# A nanobody against the loops of a recombinase family protein

The surface covered by this nanobody is mostly loop. The target, a recombinase family protein, presents a stretch rich in leucine and proline, bordered by acidic side chains, with an arginine and a tyrosine nearby.

Target sequence: MGDVRVAAIASLTPLEELDNDPFLVDTRSQHEMCARWAADKGYVVTRQLRLYGLRPDHQALWADVEDGEVELFVAPNDRVLARAVASVPRFTEECERRGVRLEIAGLDEPLYSSRTKAGVHRRLSMPTAGYDGS

Starting nanobody: QVQLQESGGGLVEAGGSLRLSCLGSGLADILDSMGWFRQAPGKEREFVASIFLIEGITNYADSVKGRFTISRDNAKNTVYLQMSSLKPEDTAVYYCAGKPDGGGIVWGQGTQVTVSS

Predicted starting complex, target first:
Amino acid sequence: MGDVRVAAIASLTPLEELDNDPFLVDTRSQHEMCARWAADKGYVVTRQLRLYGLRPDHQALWADVEDGEVELFVAPNDRVLARAVASVPRFTEECERRGVRLEIAGLDEPLYSSRTKAGVHRRLSMPTAGYDGS
Amino acid sequence: QVQLQESGGGLVEAGGSLRLSCLGSGLADILDSMGWFRQAPGKEREFVASIFLIEGITNYADSVKGRFTISRDNAKNTVYLQMSSLKPEDTAVYYCAGKPDGGGIVWGQGTQVTVSS
Repeated sequence: MGDVRVAAIASLTPLEELDNDPFLVDTRSQHEMCARWAADKGYVVTRQLRLYGLRPDHQALWADVEDGEVELFVAPNDRVLARAVASVPRFTEECERRGVRLEIAGLDEPLYSSRTKAGVHRRLSMPTAGYDGS
Repeated sequence: QVQLQESGGGLVEAGGSLRLSCLGSGLADILDSMGWFRQAPGKEREFVASIFLIEGITNYADSVKGRFTISRDNAKNTVYLQMSSLKPEDTAVYYCAGKPDGGGIVWGQGTQVTVSS
């Protein structure tokens, strides 16, 4: 079964910006939007990423692409992608160079996420890129 | 319910050092990030420093870069603000803040830092 393997991008939001946009501070809802998009296309989510200013030279992320664990990145919208990566143009160029797809889900933002599940989602997410501070 | 308790404030001479602590209790393990804000008399509350608890990424206001260091001890649900090279303009009430994923900011009650010239 050769289902397309997807990394779902969520962005971390610095504490000083938390009052401005409820969706941008809710990584669970961001990942759920990506998962709904992927399910609608028959794709499988293999990574749930929590990114903040990801540099284009981040080796662990690209190893997942090279290993075939990630064939496509999806972000919920442009605002999340812009926060998740240090430079959208550079990230896009790197995706093109490596032949990995980059998509925007563009679905309606959810009005609410359950607080009961937030802690479990955070612990189960694989924040591959966020560990290096890039 | 998450509760935050600051400690370590006090009076210090200019050029001195002070370490603030913030202990999280309740459901503190659901916090995504913690940090510090400060408010001087007659001014609006301003950001000082923050840290993403799992990822370890730190952010600082320009006015404190190179002088203040935020760090964490997740086993104790505690963050620290090491303040060095203190200036009279650092005088303020310092507030700990925490943010669960998908939730609003939780605030501590504040601790006074006074830097004498």

Every structure and binding change described here is a computational prediction rather than an experimental observation. Residues are numbered sequentially along each chain, without an antibody numbering scheme. Each mutant is made from, and compared with, the best design so far, called the incumbent.

## The surface around the target's Leu15

Ser50Tyr/Ala97Phe/Lys99Ser gives a large predicted loss. In the starting binder, Ser50 lies against the target's Leu15, Ala97 grazes it, and Lys99 hydrogen-bonds to the target's Val25 backbone. The mutant has no reliable placement. Two new aromatic rings may crowd the leucine, while serine probably cannot span the distance that lysine did.

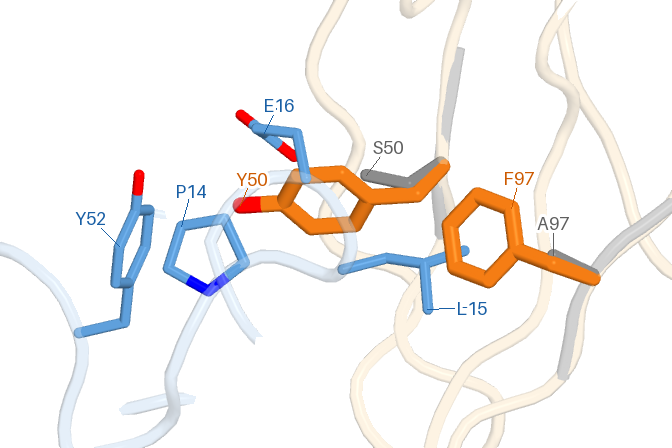
Ser50Tyr/Ala97Phe overlaid on the earlier pose near the target's Pro14, Leu15, Glu16 and Tyr52, with old side chains gray, new ones orange and target residues blue. Only one of the repeated predictions is pictured each time, with dashes for its possible hydrogen bonds; some don't hold up in repeat predictions, and the text doesn't count them.

Lys99Arg/Ile105Val brings a large predicted gain and becomes the incumbent. Arg99 gives up lysine's bond to the target's Val25 backbone for bonds to the backbone of Thr13, Pro14 and Glu17. Its guanidinium group carries several hydrogen-bond donors, which plausibly suits a loop with exposed carbonyls. Val105 touches the target's Leu15 and Leu18 more lightly than isoleucine did, but the pose shifts and the framework's Phe37 and Trp107 meet Leu18. Either mutation, or both, may be responsible.

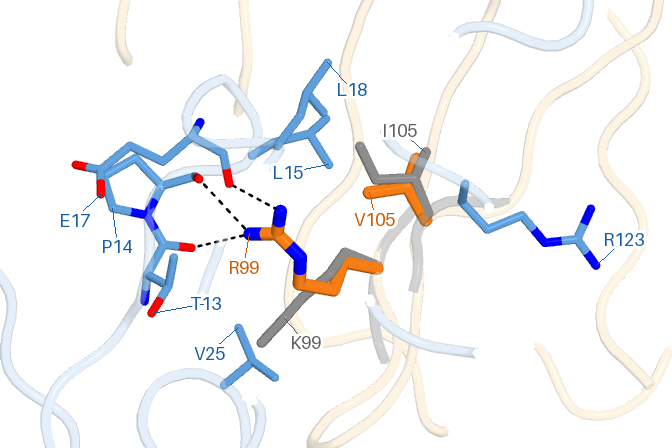
Lys99Arg/Ile105Val, with the old binder overlaid on the new pose, beside the target's Thr13, Pro14, Leu15, Glu17, Leu18 and Val25.

## The flanks at the target's Leu12 and Thr27

For Ser50Met/Phe52Glu/Asp101Tyr, the prediction is a large loss. The incumbent's Phe52 covers the target's Leu12, Thr13, Pro14 and Tyr52, a largely nonpolar patch where a carboxylate would be poorly solvated. The mutant also replaces Ser50, which hydrogen-bonds to the target's Glu16, and Asp101, which bonds to its Thr27 and Arg28. No credible complex emerges to tell these effects apart.

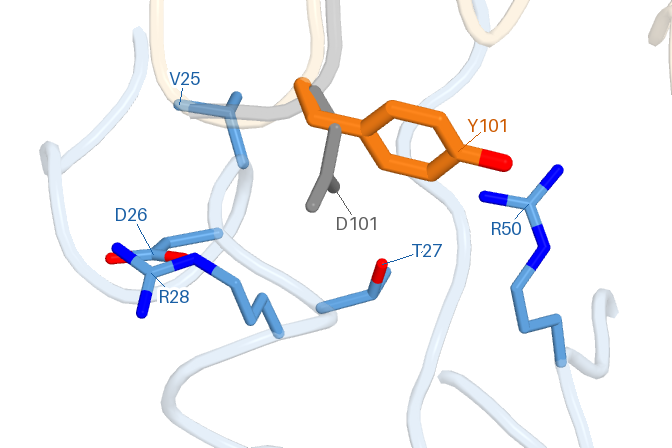
Asp101Tyr overlaid on the earlier pose beside the target's Asp26, Thr27 and Arg28.

Asp32Glu/Pro100Leu/Gly104Asp yields a predicted gain and takes over as incumbent. Asp32 formed a salt bridge with the target's Arg50; the longer Glu32 instead rests on the target's Leu12 and hydrogen-bonds to Thr27. As the pose adjusts, the binder's Asn59 bonds to the target's Glu16. The binder's Asp101 escapes the like charge of the target's Asp26 and adds a backbone bond to Thr27, although Arg99 lets go of the target's Thr13 and Leu15. Positions 100 and 104 make no lasting contact before or after, but could contribute by shaping CDR3.

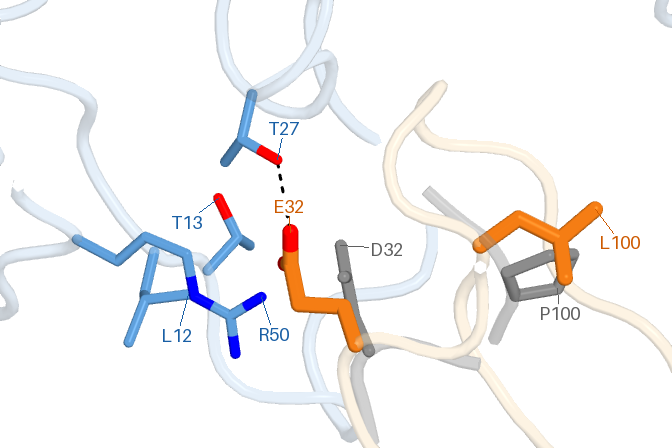
Asp32Glu/Pro100Leu with the target's Leu12, Thr13, Thr27 and Arg50.

## Where the binder's loops meet the target

A large predicted loss follows Ile30Leu/Gly98Arg/Val106Asp. The incumbent's Ile30 only brushes the target's Arg28, Gly98 skims its Leu15, and Val106 has no persistent contact. These sparse contacts do not explain why the mutant lacks a dependable pose, though there may be no room for a side chain at 98.

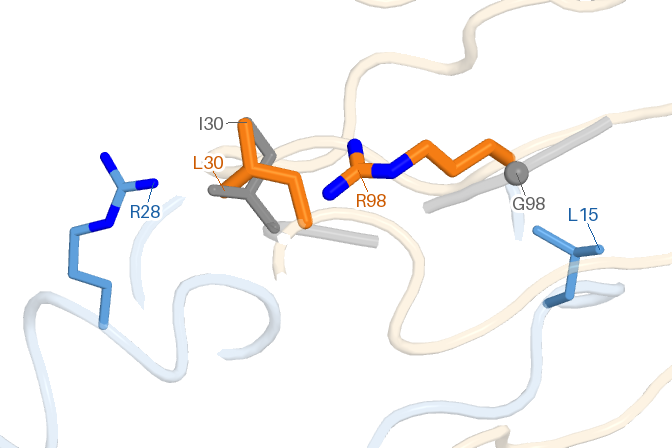
Ile30Leu/Gly98Arg overlaid on the earlier pose near the target's Leu15 and Arg28.

Phe52Val/Gly98Leu produces a large predicted loss, with no convincing docked structure. Valine is hydrophobic but probably too short to cover the target from Leu12 to Tyr52 as the ring does. Leucine meanwhile adds bulk beside the target's Leu15.

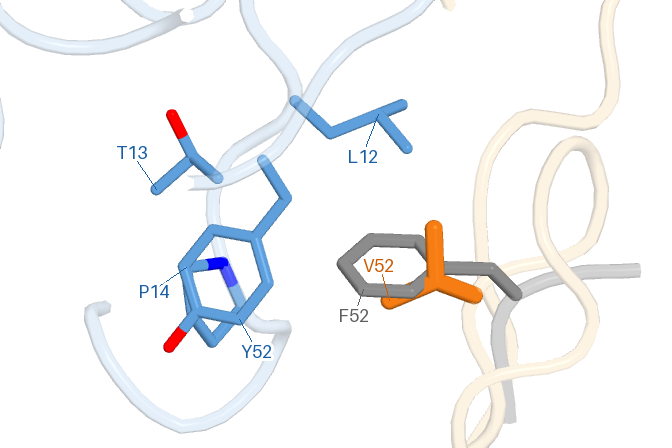
Phe52Val overlaid on the earlier pose against the target's Leu12, Thr13, Pro14 and Tyr52.

With Glu32Asp/Gly102Pro, the predicted loss is large. Pro102 settles against the target's Pro22, Val25 and Asp26, where glycine made only slight contact, but Asp32 lacks glutamate's hold on the target's Leu12 and Thr27. The binder shifts, gaining framework contacts with the target's Leu124 and Met126 while Phe37 and Ser50 lose their leucine partners. The new contacts apparently do not make up for the old.

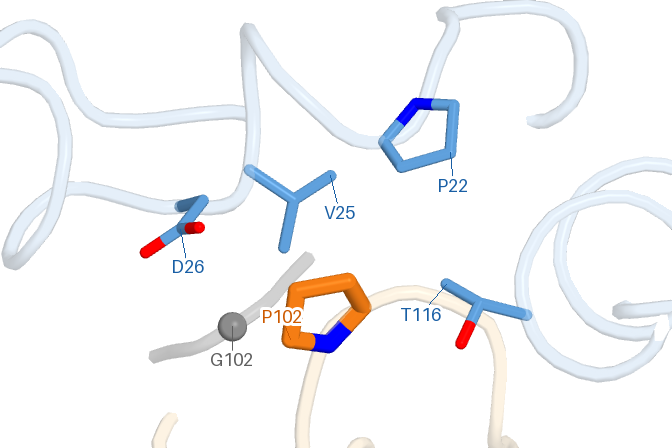
Gly102Pro beside the target's Pro22, Val25 and Asp26.

Gly35Asp/Ser50Asp/Glu55Lys incurs a large predicted loss. The binder's Gly35 and Ser50 border the target's Leu15, and Glu55 forms a salt bridge with its Arg50. The mutant cannot be placed with any assurance; in the old pose, it would put two acids beside a leucine and a lysine beside an arginine.

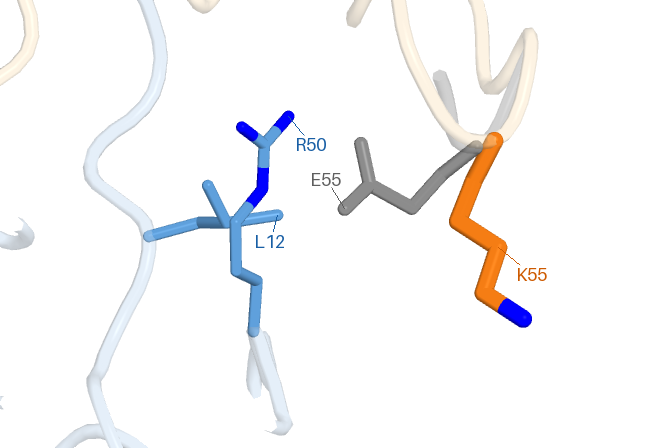
Glu55Lys overlaid on the earlier pose near the target's Leu12 and Arg50.

Gly35Leu/Phe52Leu/Gly98Ser registers a large predicted loss, and its binding mode is unresolved. Both of the binder's glycines lie at the edge of the target's Leu15, so even uncharged replacements may intrude. Leucine at 52 also lacks the flat face that phenylalanine offers the target's Pro14 and Tyr52.

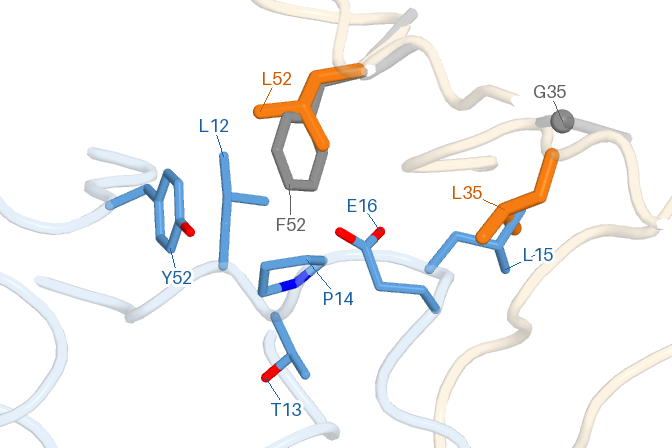
Gly35Leu/Phe52Leu overlaid on the earlier pose near the target's Leu12 to Glu16 and Tyr52.

## The target's loop backbone and its surroundings

Ile54Arg/Arg99Gly leads to a large predicted loss, leaving no trustworthy pose. The incumbent's Ile54 leans on the target's Arg50, which a second arginine could repel. Glycine at 99 has no side chain with which to bond to the backbone of the target's Pro14 and Glu17.

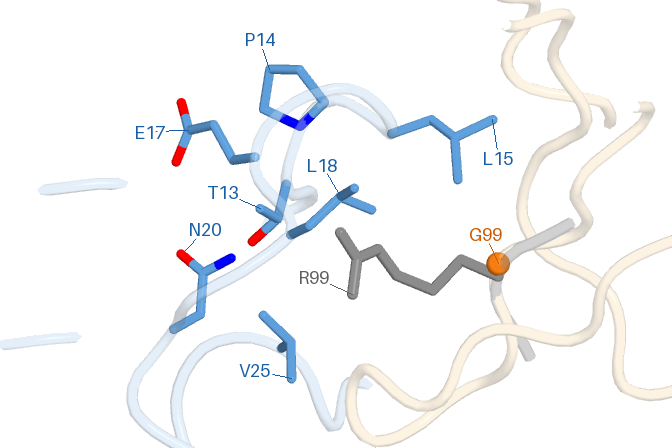
Arg99Gly overlaid on the earlier pose beside the target's Pro14, Glu17 and Val25.

The model assigns Phe52Tyr/Val105Pro a large predicted loss. Pro105 retains valine's contacts with the target's Leu15 and Leu18, but the binder's Tyr52 leaves the nonpolar patch and hydrogen-bonds to the target's Glu16. In the shifted pose, the binder's Glu32 loses both its partners. The added hydroxyl may favor polar surroundings, although proline could also alter CDR3.

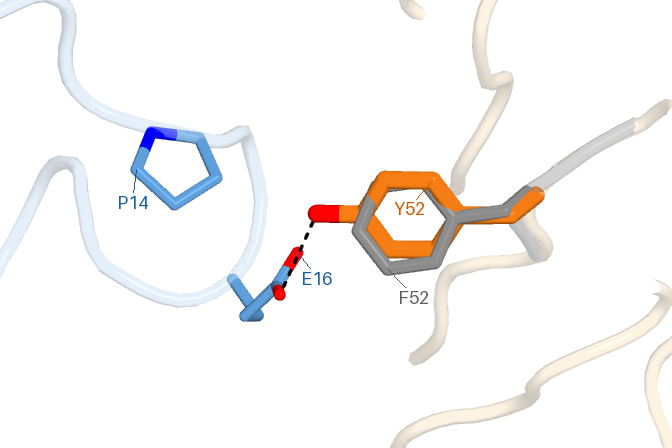
Phe52Tyr, with the old binder overlaid on the new pose, near the target's Pro14 and Glu16.

Arg99His/Val105Ala comes with a large predicted loss. His99 touches the target's Leu18 and Val25 but makes none of arginine's backbone bonds, and Ala105 leaves the target's two leucines for Arg123. The binder moves, and its Phe37 and Ser50 lose their leucine contacts too. Both replacements may simply be too short.

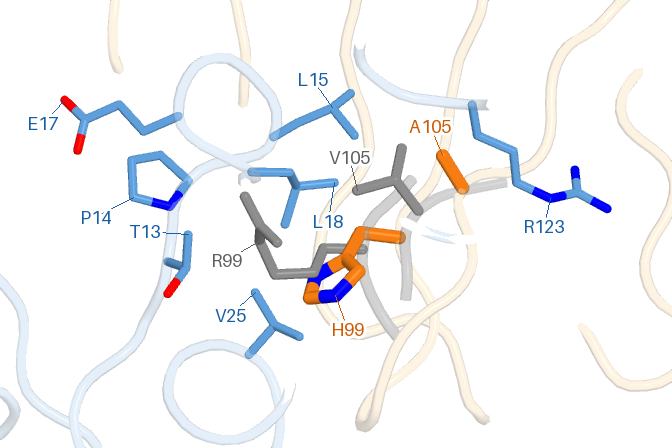
Arg99His/Val105Ala with the target's Pro14, Leu15, Glu17, Leu18, Val25 and Arg123.

Gly35Asp/Phe52Leu shows a large predicted loss and no well-defined complex. It would bring a charge next to the target's Leu15 and take the ring away from its Leu12 and Pro14. Both mutations appeared in earlier losses, but neither has been tested alone.

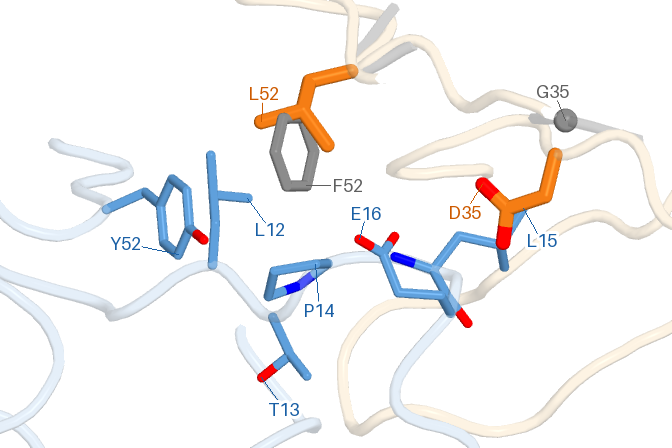
Gly35Asp/Phe52Leu overlaid on the earlier pose near the target's Leu12 to Glu16 and Tyr52.

## The polar contacts near the target's Thr27 and Arg28

Glu32Tyr/Asp101Leu/Asp104Glu results in a large predicted loss. Tyr32 still touches the target's Leu12, but bonds to the Thr13 backbone instead of Thr27. Leu101 keeps the backbone-to-backbone bonds with the target's Thr27 and Arg28 while forfeiting aspartate's salt bridge to Arg28. Position 104 remains out of steady contact, and the binder's Asn59 loses its bond to the target's Glu16. The thinner polar network is a plausible cause.

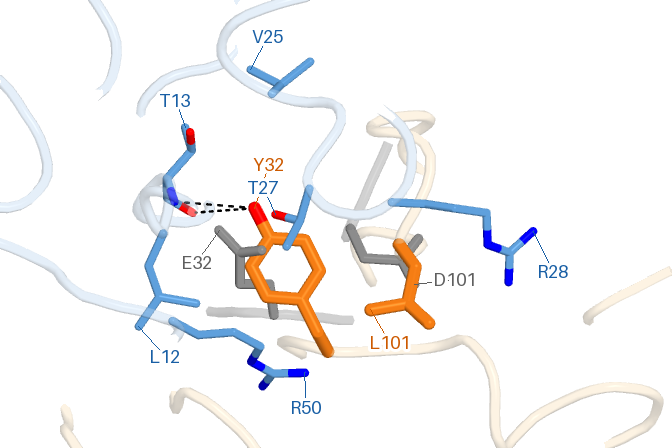
Glu32Tyr/Asp101Leu with the target's Leu12, Thr13, Thr27 and Arg28.

Glu32Asp/Arg99Lys causes a large predicted loss. Both restored residues return to partners they had at the start: Asp32 to the target's Arg50, and Lys99 to its Val25 backbone. The pose shifts, and a bond from the binder's Asp101 backbone to the target's Thr27 disappears. Charge is unchanged, so reach and hydrogen-bond geometry probably matter.

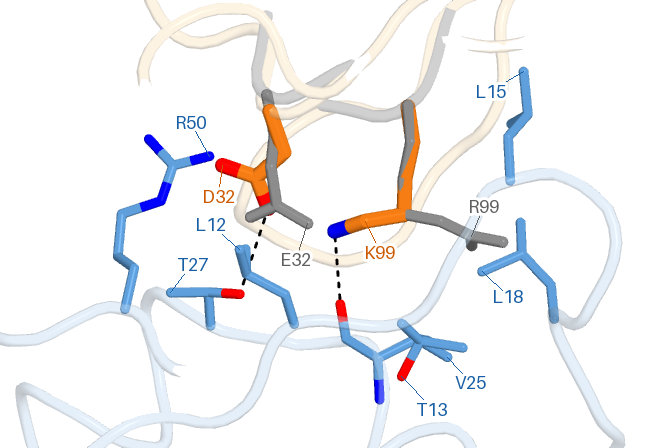
Glu32Asp/Arg99Lys, with the old binder overlaid on the new pose, near the target's Leu12, Val25, Thr27 and Arg50.

## What the target asks of a binder

The best design carries Asp32Glu/Lys99Arg/Pro100Leu/Gly104Asp/Ile105Val. It has a confidently modelled interface and a large predicted gain over the start.

Final nanobody: QVQLQESGGGLVEAGGSLRLSCLGSGLADILESMGWFRQAPGKEREFVASIFLIEGITNYADSVKGRFTISRDNAKNTVYLQMSSLKPEDTAVYYCAGRLDGGDVVWGQGTQVTVSS

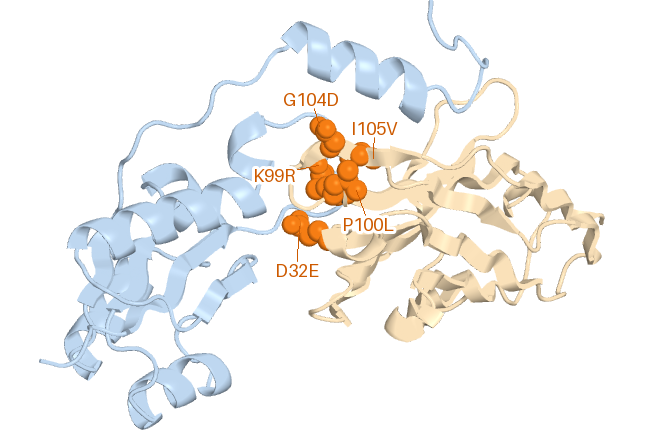
The final complex, with the target pale blue, the binder pale orange and the side chains that differ from the start as orange spheres.

Because mutations always came in groups, preferences at single positions are inferences. The predictions favor phenylalanine at binder position 52, over the target's Leu12, Pro14 and Tyr52, and arginine at 99, bonding to the target's loop backbone. They favor glutamate at 32 for the target's Thr27, and acids at 55 and 101 for its Arg50 and Arg28. The target's Leu15 and Leu18 are best covered by the binder's Phe37, Val105 and Trp107, with glycines at 35 and 98 and serine at 50 leaving room.

The predictions argue against adding bulk or charge beside the target's Leu15, facing its Arg50 with positive side chains, and assuming that a chemically similar residue will do at binder positions 32, 52 or 99.